User: What surface does this minibinder cover on its target, probable importin subunit beta-4 isoform X1 from Asparagus officinalis?

Target sequence, possibly a single domain: MDEGDIDHDEVLMDAVSDILPALAKAMGSDFEPILASLFDPLMRFARVPCPPQDRTMVVACLAEVAQGMGAPISGYVNKVMPLVLKELSSSEATNRRNAAFCTGEICKNGETATLKYPSH

Starting binder, 67 residues: MFEDAVEFFVLILDALHEHGQSAKIFEIAWEIFRDAVEEELERDDDERFRERYEEAEEHYERRVRRR

A model of the two together, with the target as the first chain:
């Protein structure tokens, strides 16, 4: 097991995932073409067999991108929400919290007439 | 695999370049990446990781074009 040897990539990937929200905050809606280029690579970190921390990293990243980028996130709702809904049922409390946060941000920023907010 | 983070960073720089972003936007991405790398190298100075960082720095400088 070489967990220690791959720690560089895990630590660095966590930091790199923060770049996208920072760019979205700085660029606003102009970030959408950047996201379009990076979306598929980003979503690979959310696929099985990726560990739960990578999945929740992607969920948190997308939630914060939605905060910064705003309305253009609406074009990604159908692709993002299956992941988010699955993470709402995660065994990991952190993943559930990030998924709830992401749901709220996507609905707030990317409203579509067909999505329903969860009742409390 | 172990270079996924550096390769993802290069993809970010390429996207910013393709869409004509300013040096200020590039600097946002670079400062976050650089700070994380420097912190990790202080913790564990790995020659292979340092080489990958130097390659990323060269990519950044080409994209920004120092004047």
């Amino acid at each position: 097991m070489d967990e220690g040897d791959i720690d560089h990539d895990e630590v660095l990937m966590d930091a790199v995932s923060d770049i996208l929200p920072a760019l979205a905050k700085a660029m606003g809606s102009d970030f959408e073409p950047i996201l379009a280029s990076l979306f598929d690579p980003l979503m690979r970190f959310a696929r099985v067999p990726c560990p739960p921390q990578d999945r929740t990293m992607v969920v948190a990243c997308l939630a914060e991108v939605a905060q910064g980028m705003g309305a253009p996130i609406s074009g990604y709702v159908n692709k993002v929400m299956p992941l988010v809904l699955k993470e709402l049922s995660s065994s990991e409390a952190t993943n559930r919290r990030n998924a709830a946060f992401c749901t709220g941000e996507i609905c707030k920023n990317g409203e579509t007439a067909t999505l329903k907010y969860p009742s409390h | 695999m172990f270079e996924d983070a550096v390769e993802f960073f290069v993809l970010i720089l390429d996207a910013l370049h393709e869409h004509g972003q300013s040096a200020k936007i590039f600097e946002i991405a670079w400062e976050i990446f650089r700070d994380a790398v420097e912190e990790e190298l202080e913790r564990d100075d790995d020659e292979r990781f340092r080489e990958r960082y130097e390659e990323a720095e060269e990519h950044y400088e080409r994209r920004v074009r120092r004047r």

Reply: It covers a largely hydrophobic, helical surface that includes target Leu12, Val16, Ile19, Leu23, Ile34 and Phe45, with polar His8 and Asp9 at one end. All structures and outcomes here are computed predictions, untested by experiment.

User: How does the candidate with binder mutations p.His17Tyr and p.Glu40Gln compare with the parent sequence in affinity?

Reply: It is predicted to match it closely, so the parent stays. Binder position 17 has no steady target contact either way. In the second helix, Gln40 still touches target His8 but loses the glutamate's hydrogen bond, which seems dispensable here.

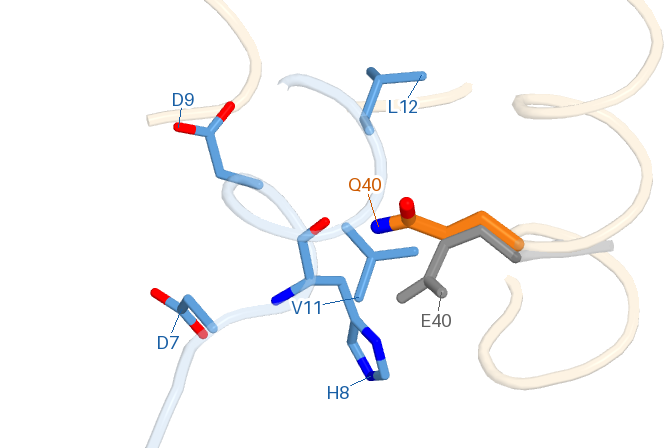
The p.Glu40Gln site near target His8, Val11 and Leu12, with the old side chain gray, the new one orange and target residues blue. The close-ups each come from a single predicted structure, whose polar contacts are dashed; some don't hold up in repeat predictions, and the text doesn't count them.

User: What do p.Gln21Lys and p.Ala29Leu do to the strength of the complex?

Reply: They weaken it greatly in the prediction, leaving no reliable binding arrangement. In the parent, binder Gln21 rests on target Met27, and binder Ala29 grazes target Ile19 and Leu23. Leucine may crowd that space, though the lysine could also be responsible.

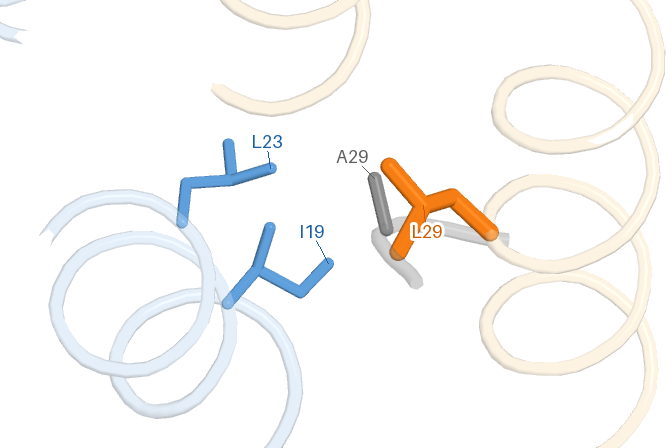
The p.Ala29Leu site with target Ile19 and Leu23.

User: Would p.Asp4Phe with p.Phe9Leu make a stronger or weaker binder?

Reply: Neither; predicted binding is comparable. The binder's Phe4 removes a like-charge pairing with target Asp9 and adds contact with Met13, while its smaller Leu9 nearly loses target Ile19. These effects may cancel, or both may be minor.

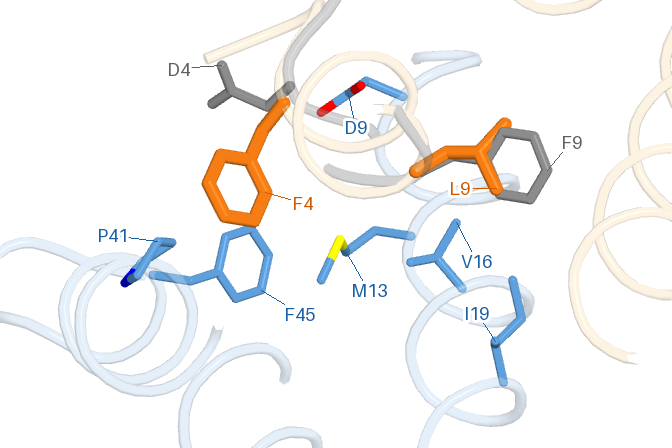
The p.Asp4Phe and p.Phe9Leu sites with target Asp9, Met13, Ile19 and Phe45.

User: Any binding benefit from p.Glu3Tyr and p.Arg67Gln?

Reply: Yes, a predicted benefit, and this candidate becomes the parent sequence. In the binder's opening loop, Glu3 only brushes target Asp9, whereas Tyr3 lies against target Pro41, a good partner for an aromatic ring. Binder Phe8 also gains target Phe45 as binder Asp4 loses it. Position 67 makes no lasting contact, so the tyrosine is the likelier cause, though it is not tested alone.

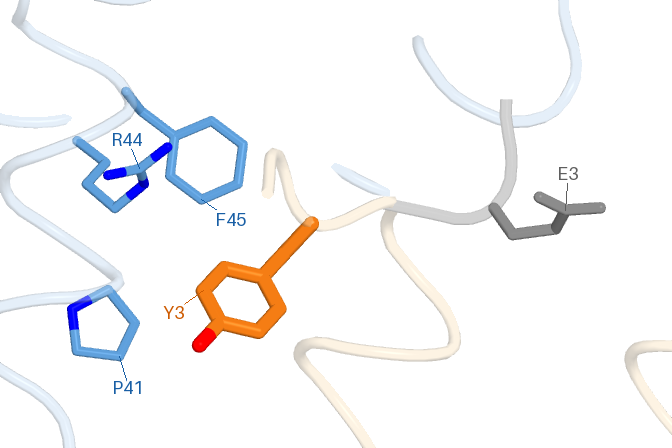
The p.Glu3Tyr site with target Pro41, Arg44 and Phe45, the old binder overlaid on the new pose.

User: Comment on whether p.Ala15Val with p.Glu18Gln favors binding.

Reply: The pair is predicted to be neutral. In the binder's first helix, Val15 extends alanine's contact with target Leu38 to Ile34 and Ser37, while Gln18 gives up a faint touch on Ser37. Binder Phe8 loses target Leu20 and Pro41, perhaps offsetting the added packing.

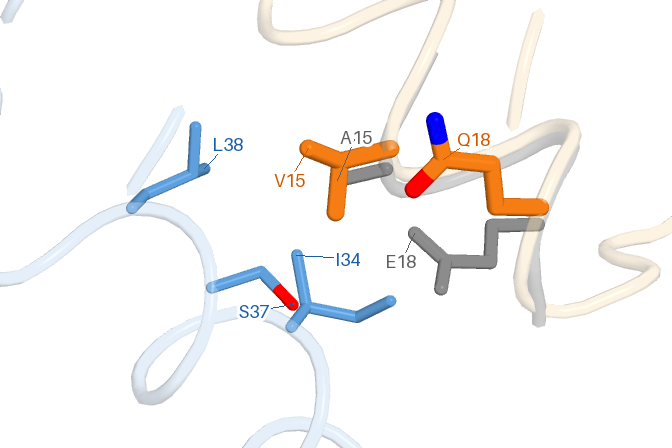
The p.Ala15Val and p.Glu18Gln sites with target Ile34, Ser37 and Leu38.

User: How do p.Ala29Asp and p.Glu40Gln together compare with the parent?

Reply: They fall far short in predicted affinity. The binder shifts: its Asp29 loses the light contact with target Ile19 and Leu23, and its Gln40 leaves target His8 and Val11. Since p.Glu40Gln is tolerated in the earlier candidate, the probable culprit is a charge placed beside hydrophobic side chains.

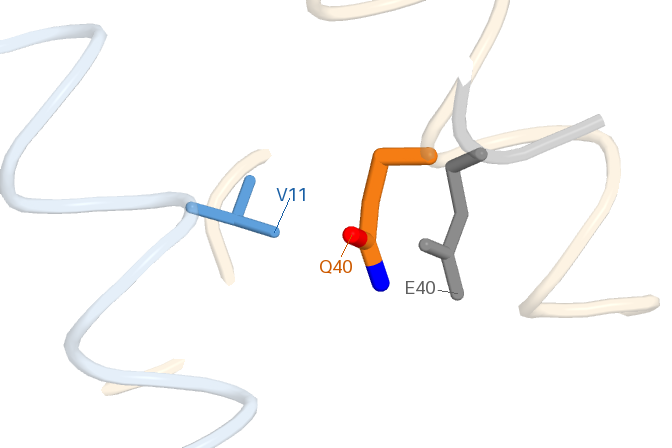
The p.Glu40Gln site with target Val11, the old binder overlaid on the new pose.

User: What do p.Tyr3Asp and p.Ile32Arg do to the complex?

Reply: They weaken it, by prediction. Binder Asp3 gives up target Pro41 and sits marginally near the like-charged Asp9. Binder Arg32 keeps target Ile19 and reaches Ala22, but brings a charge to a nonpolar patch. Either could account for the drop.

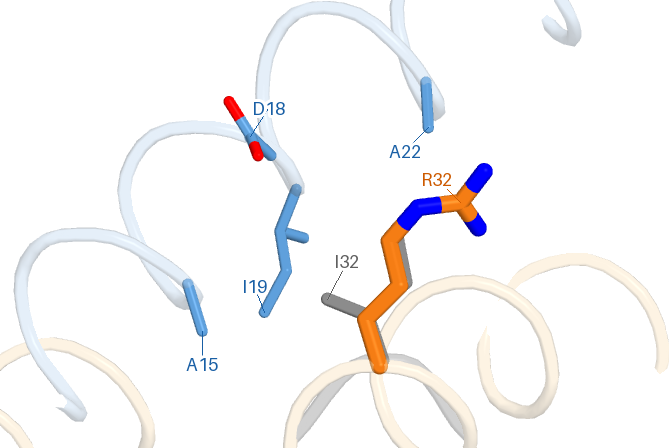
The p.Ile32Arg site with target Ala15, Asp18, Ile19 and Ala22.

User: Is the binder stronger or weaker with p.Met1Ser and p.Asp44Gly?

Reply: Neither, as modelled. Binder Ser1 loses methionine's backbone hydrogen bond to target Arg44. Binder Gly44 trades aspartate's packing against target Ile6 and His8 for a backbone hydrogen bond to His8. Both loop positions appear adaptable.

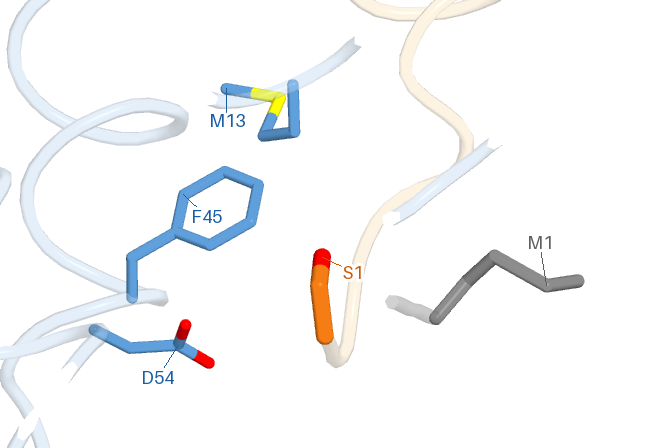
The p.Met1Ser site with target Met13, Phe45 and Asp54, the old binder overlaid on the new pose.

User: Is there any benefit from p.Ala36Gln and p.Phe49Leu?

Reply: No predicted benefit, and no harm. Where binder Ala36 skims target Leu12 and Ala15, glutamine settles on that alanine and hydrogen-bonds to target Asp18. In the binder's third helix, Leu49 keeps phenylalanine's contacts with target His8 and Leu12. Losses elsewhere, including binder Ala5's backbone bond to target Asp9, may cancel the gain.

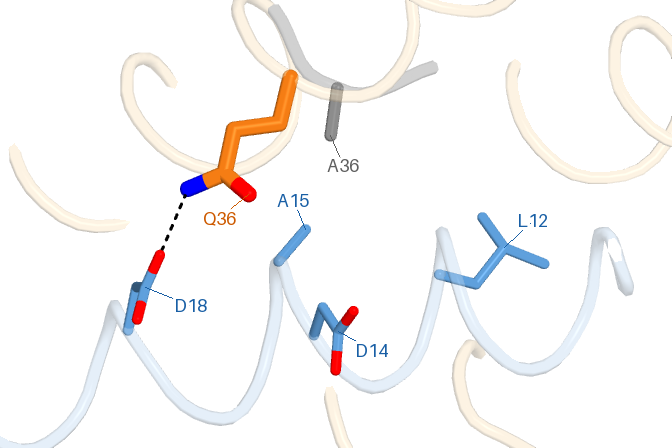
The p.Ala36Gln site with target Leu12, Ala15 and Asp18.

User: Do p.Ile32Val and p.Ala36Val favor or disfavor binding?

Reply: They strongly disfavor it in the model. Binder Val32 still meets target Ile19 and Val36 presses on target Ala15, while binder Ile12 loses Ile19. The contacts hardly explain so large a drop, although valine's modest helix propensity might unsettle the second helix.

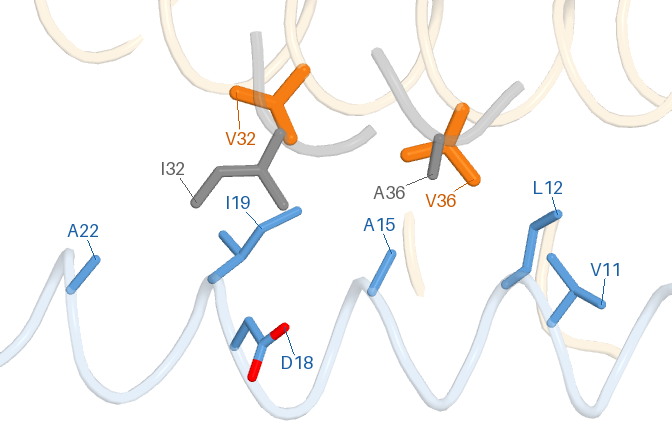
The p.Ile32Val and p.Ala36Val sites with target Leu12, Ala15 and Ile19.

User: How does a candidate carrying p.Leu16Glu and p.Arg43Gln compare?

Reply: Its predicted binding is far poorer, with no dependable placement on the target. The parent's Leu16 nestles against target Leu23 and Ile34, while its Arg43 only skirts target Ile6 and Val11. Burying a carboxylate in that oily patch is the more plausible cause.

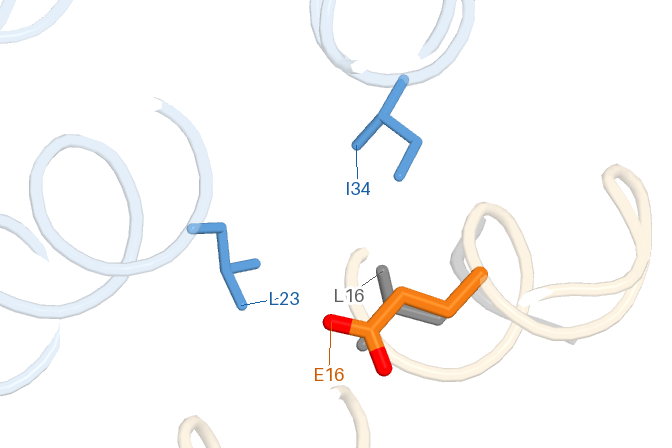
The p.Leu16Glu site with target Leu23 and Ile34.

User: What happens to the complex with p.His19Val and p.Asp44Phe?

Reply: It is predicted to weaken. Binder His19 touches target Pro33 and Ile34 and hydrogen-bonds to Ser37; valine keeps only Ile34. Binder Phe44 retains target His8 but not Ile6. Losing histidine's reach and polarity may matter, though the pair leaves this uncertain.

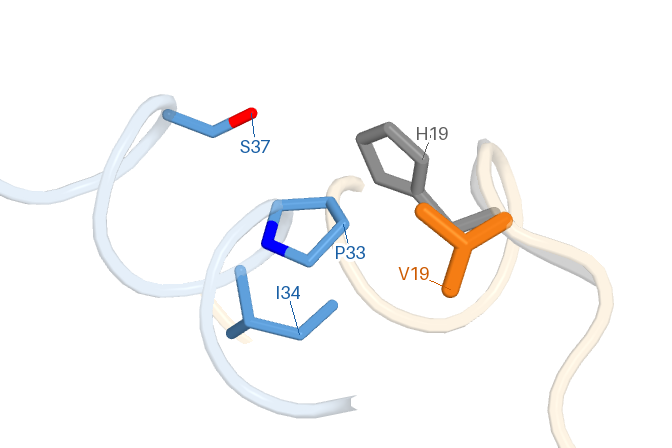
The p.His19Val site with target Pro33, Ile34 and Ser37.

User: Would p.Arg43Val with p.Asp44Tyr bind more strongly or more weakly?

Reply: About equally, in the prediction. Binder Val43 loses arginine's marginal contacts, and Tyr44 stays on target His8. Tolerance of these substitutions suggests that binder positions 16 and 19 drive the two preceding losses.

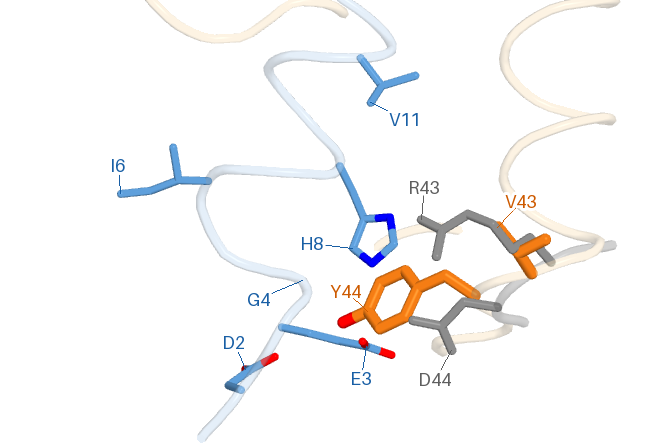
The p.Arg43Val and p.Asp44Tyr sites with target Ile6, His8 and Val11.

User: Any benefit from p.Phe8Tyr and p.Phe9Leu?

Reply: None is predicted, nor any penalty. Binder Tyr8 keeps phenylalanine's place among target Val16, Leu20, Pro41 and Leu42, losing Phe45 but hydrogen-bonding to the Leu38 backbone. That bond may pay for burying the hydroxyl. Binder Leu9 again only grazes target Ile19.

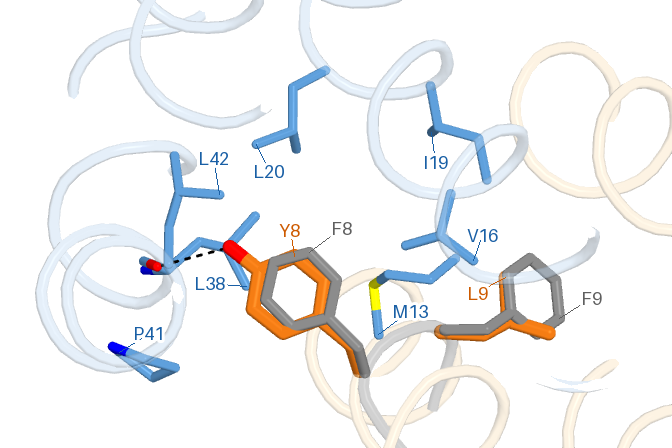
The p.Phe8Tyr and p.Phe9Leu sites with target Val16, Ile19, Leu20, Leu38, Pro41 and Leu42.

User: Comment on p.Ala5Asn with p.Glu40His.

Reply: The pair disfavors computed binding. Binder Asn5 keeps target Leu12 and gains Val16, but loses Met13 and the backbone bond to Asp9. Binder His40 loses target His8 and scarcely reaches Val11. A larger polar group may fit poorly at position 5, but the two effects cannot be separated.

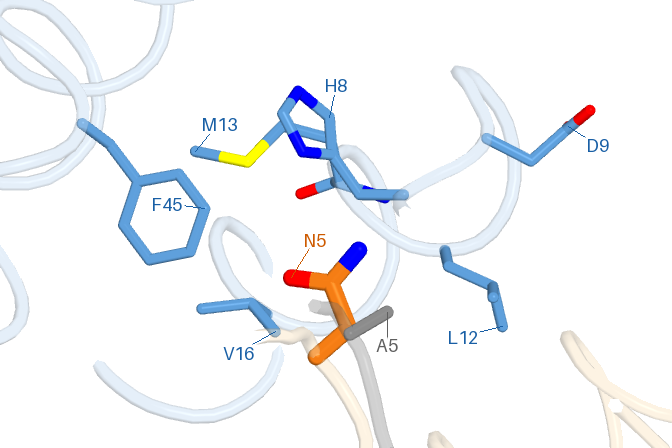
The p.Ala5Asn site with target Asp9, Leu12, Met13 and Val16.

User: How do p.Ile32Phe and p.Glu40Asn compare with the parent?

Reply: They fall short in predicted affinity. Binder Phe32 spreads from target Ile19 onto Asp18 and Ala22, while the shorter Asn40 loses the hydrogen bond and most of its contact with target His8. The ring may be too bulky, or the asparagine too short.

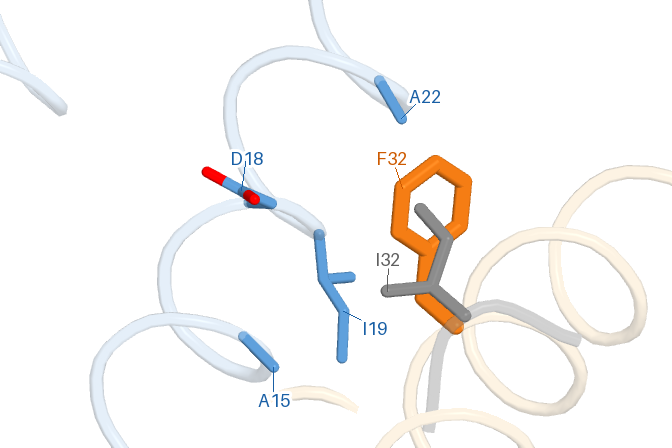
The p.Ile32Phe site with target Asp18, Ile19 and Ala22.

User: What do p.Met1Ser and p.Phe2Tyr do to the strength of the complex?

Reply: They are predicted to strengthen it, and both are kept. Binder Ser1 swaps a backbone bond to target Arg44 for contact with Phe45. Binder position 2 moves from target Phe45 and Cys50 to Arg44, whose side chain can pair well with a tyrosine ring. Since p.Met1Ser brings no gain alongside p.Asp44Gly, the tyrosine probably contributes, perhaps together with the serine.

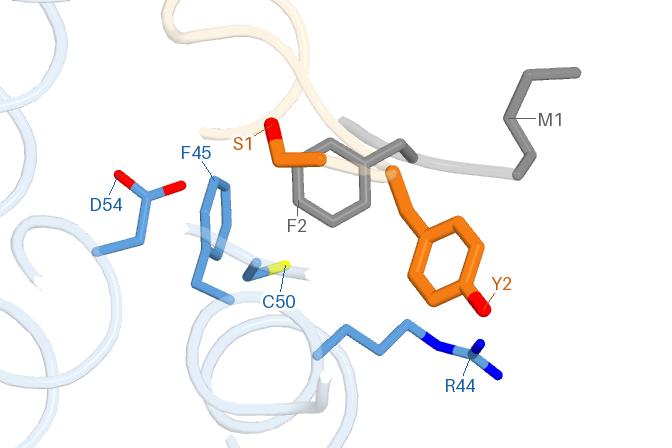
The p.Met1Ser and p.Phe2Tyr sites with target Arg44, Phe45 and Cys50.

User: Which design is best overall, and what does this target want?

Reply: The best carries p.Met1Ser, p.Phe2Tyr, p.Glu3Tyr and p.Arg67Gln. Its predicted binding is far better than the starting binder's, with a confidently modelled interface.

Final sequence: SYYDAVEFFVLILDALHEHGQSAKIFEIAWEIFRDAVEEELERDDDERFRERYEEAEEHYERRVRRQ

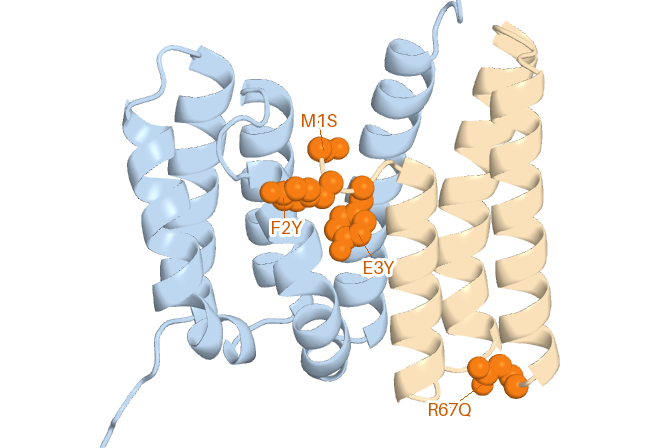
The whole final complex, with the target pale blue, the binder pale orange and side chains that differ from the start as orange spheres.

The predictions favor a hydrophobic core: an aromatic ring at binder position 8 among target Val16, Leu20, Pro41 and Leu42, with binder Ile12, Leu16, Ile28 and Ile32 covering the stretch around target Ile19 and Leu23. At the edge, they favor tyrosines at binder positions 2 and 3, against target Arg44, Pro41 and Phe45, and histidine at 19, beside target Ser37.

Small alanines look safest at binder positions 5 and 29, and glutamate or possibly glutamine at 40, facing target His8. Binder positions 9, 43, 44 and 49 appear more forgiving. With the caution that every mutation comes paired, the predictions argue against charge at binder positions 16, 29 and 32, bulk at 29, and resizing Ile32.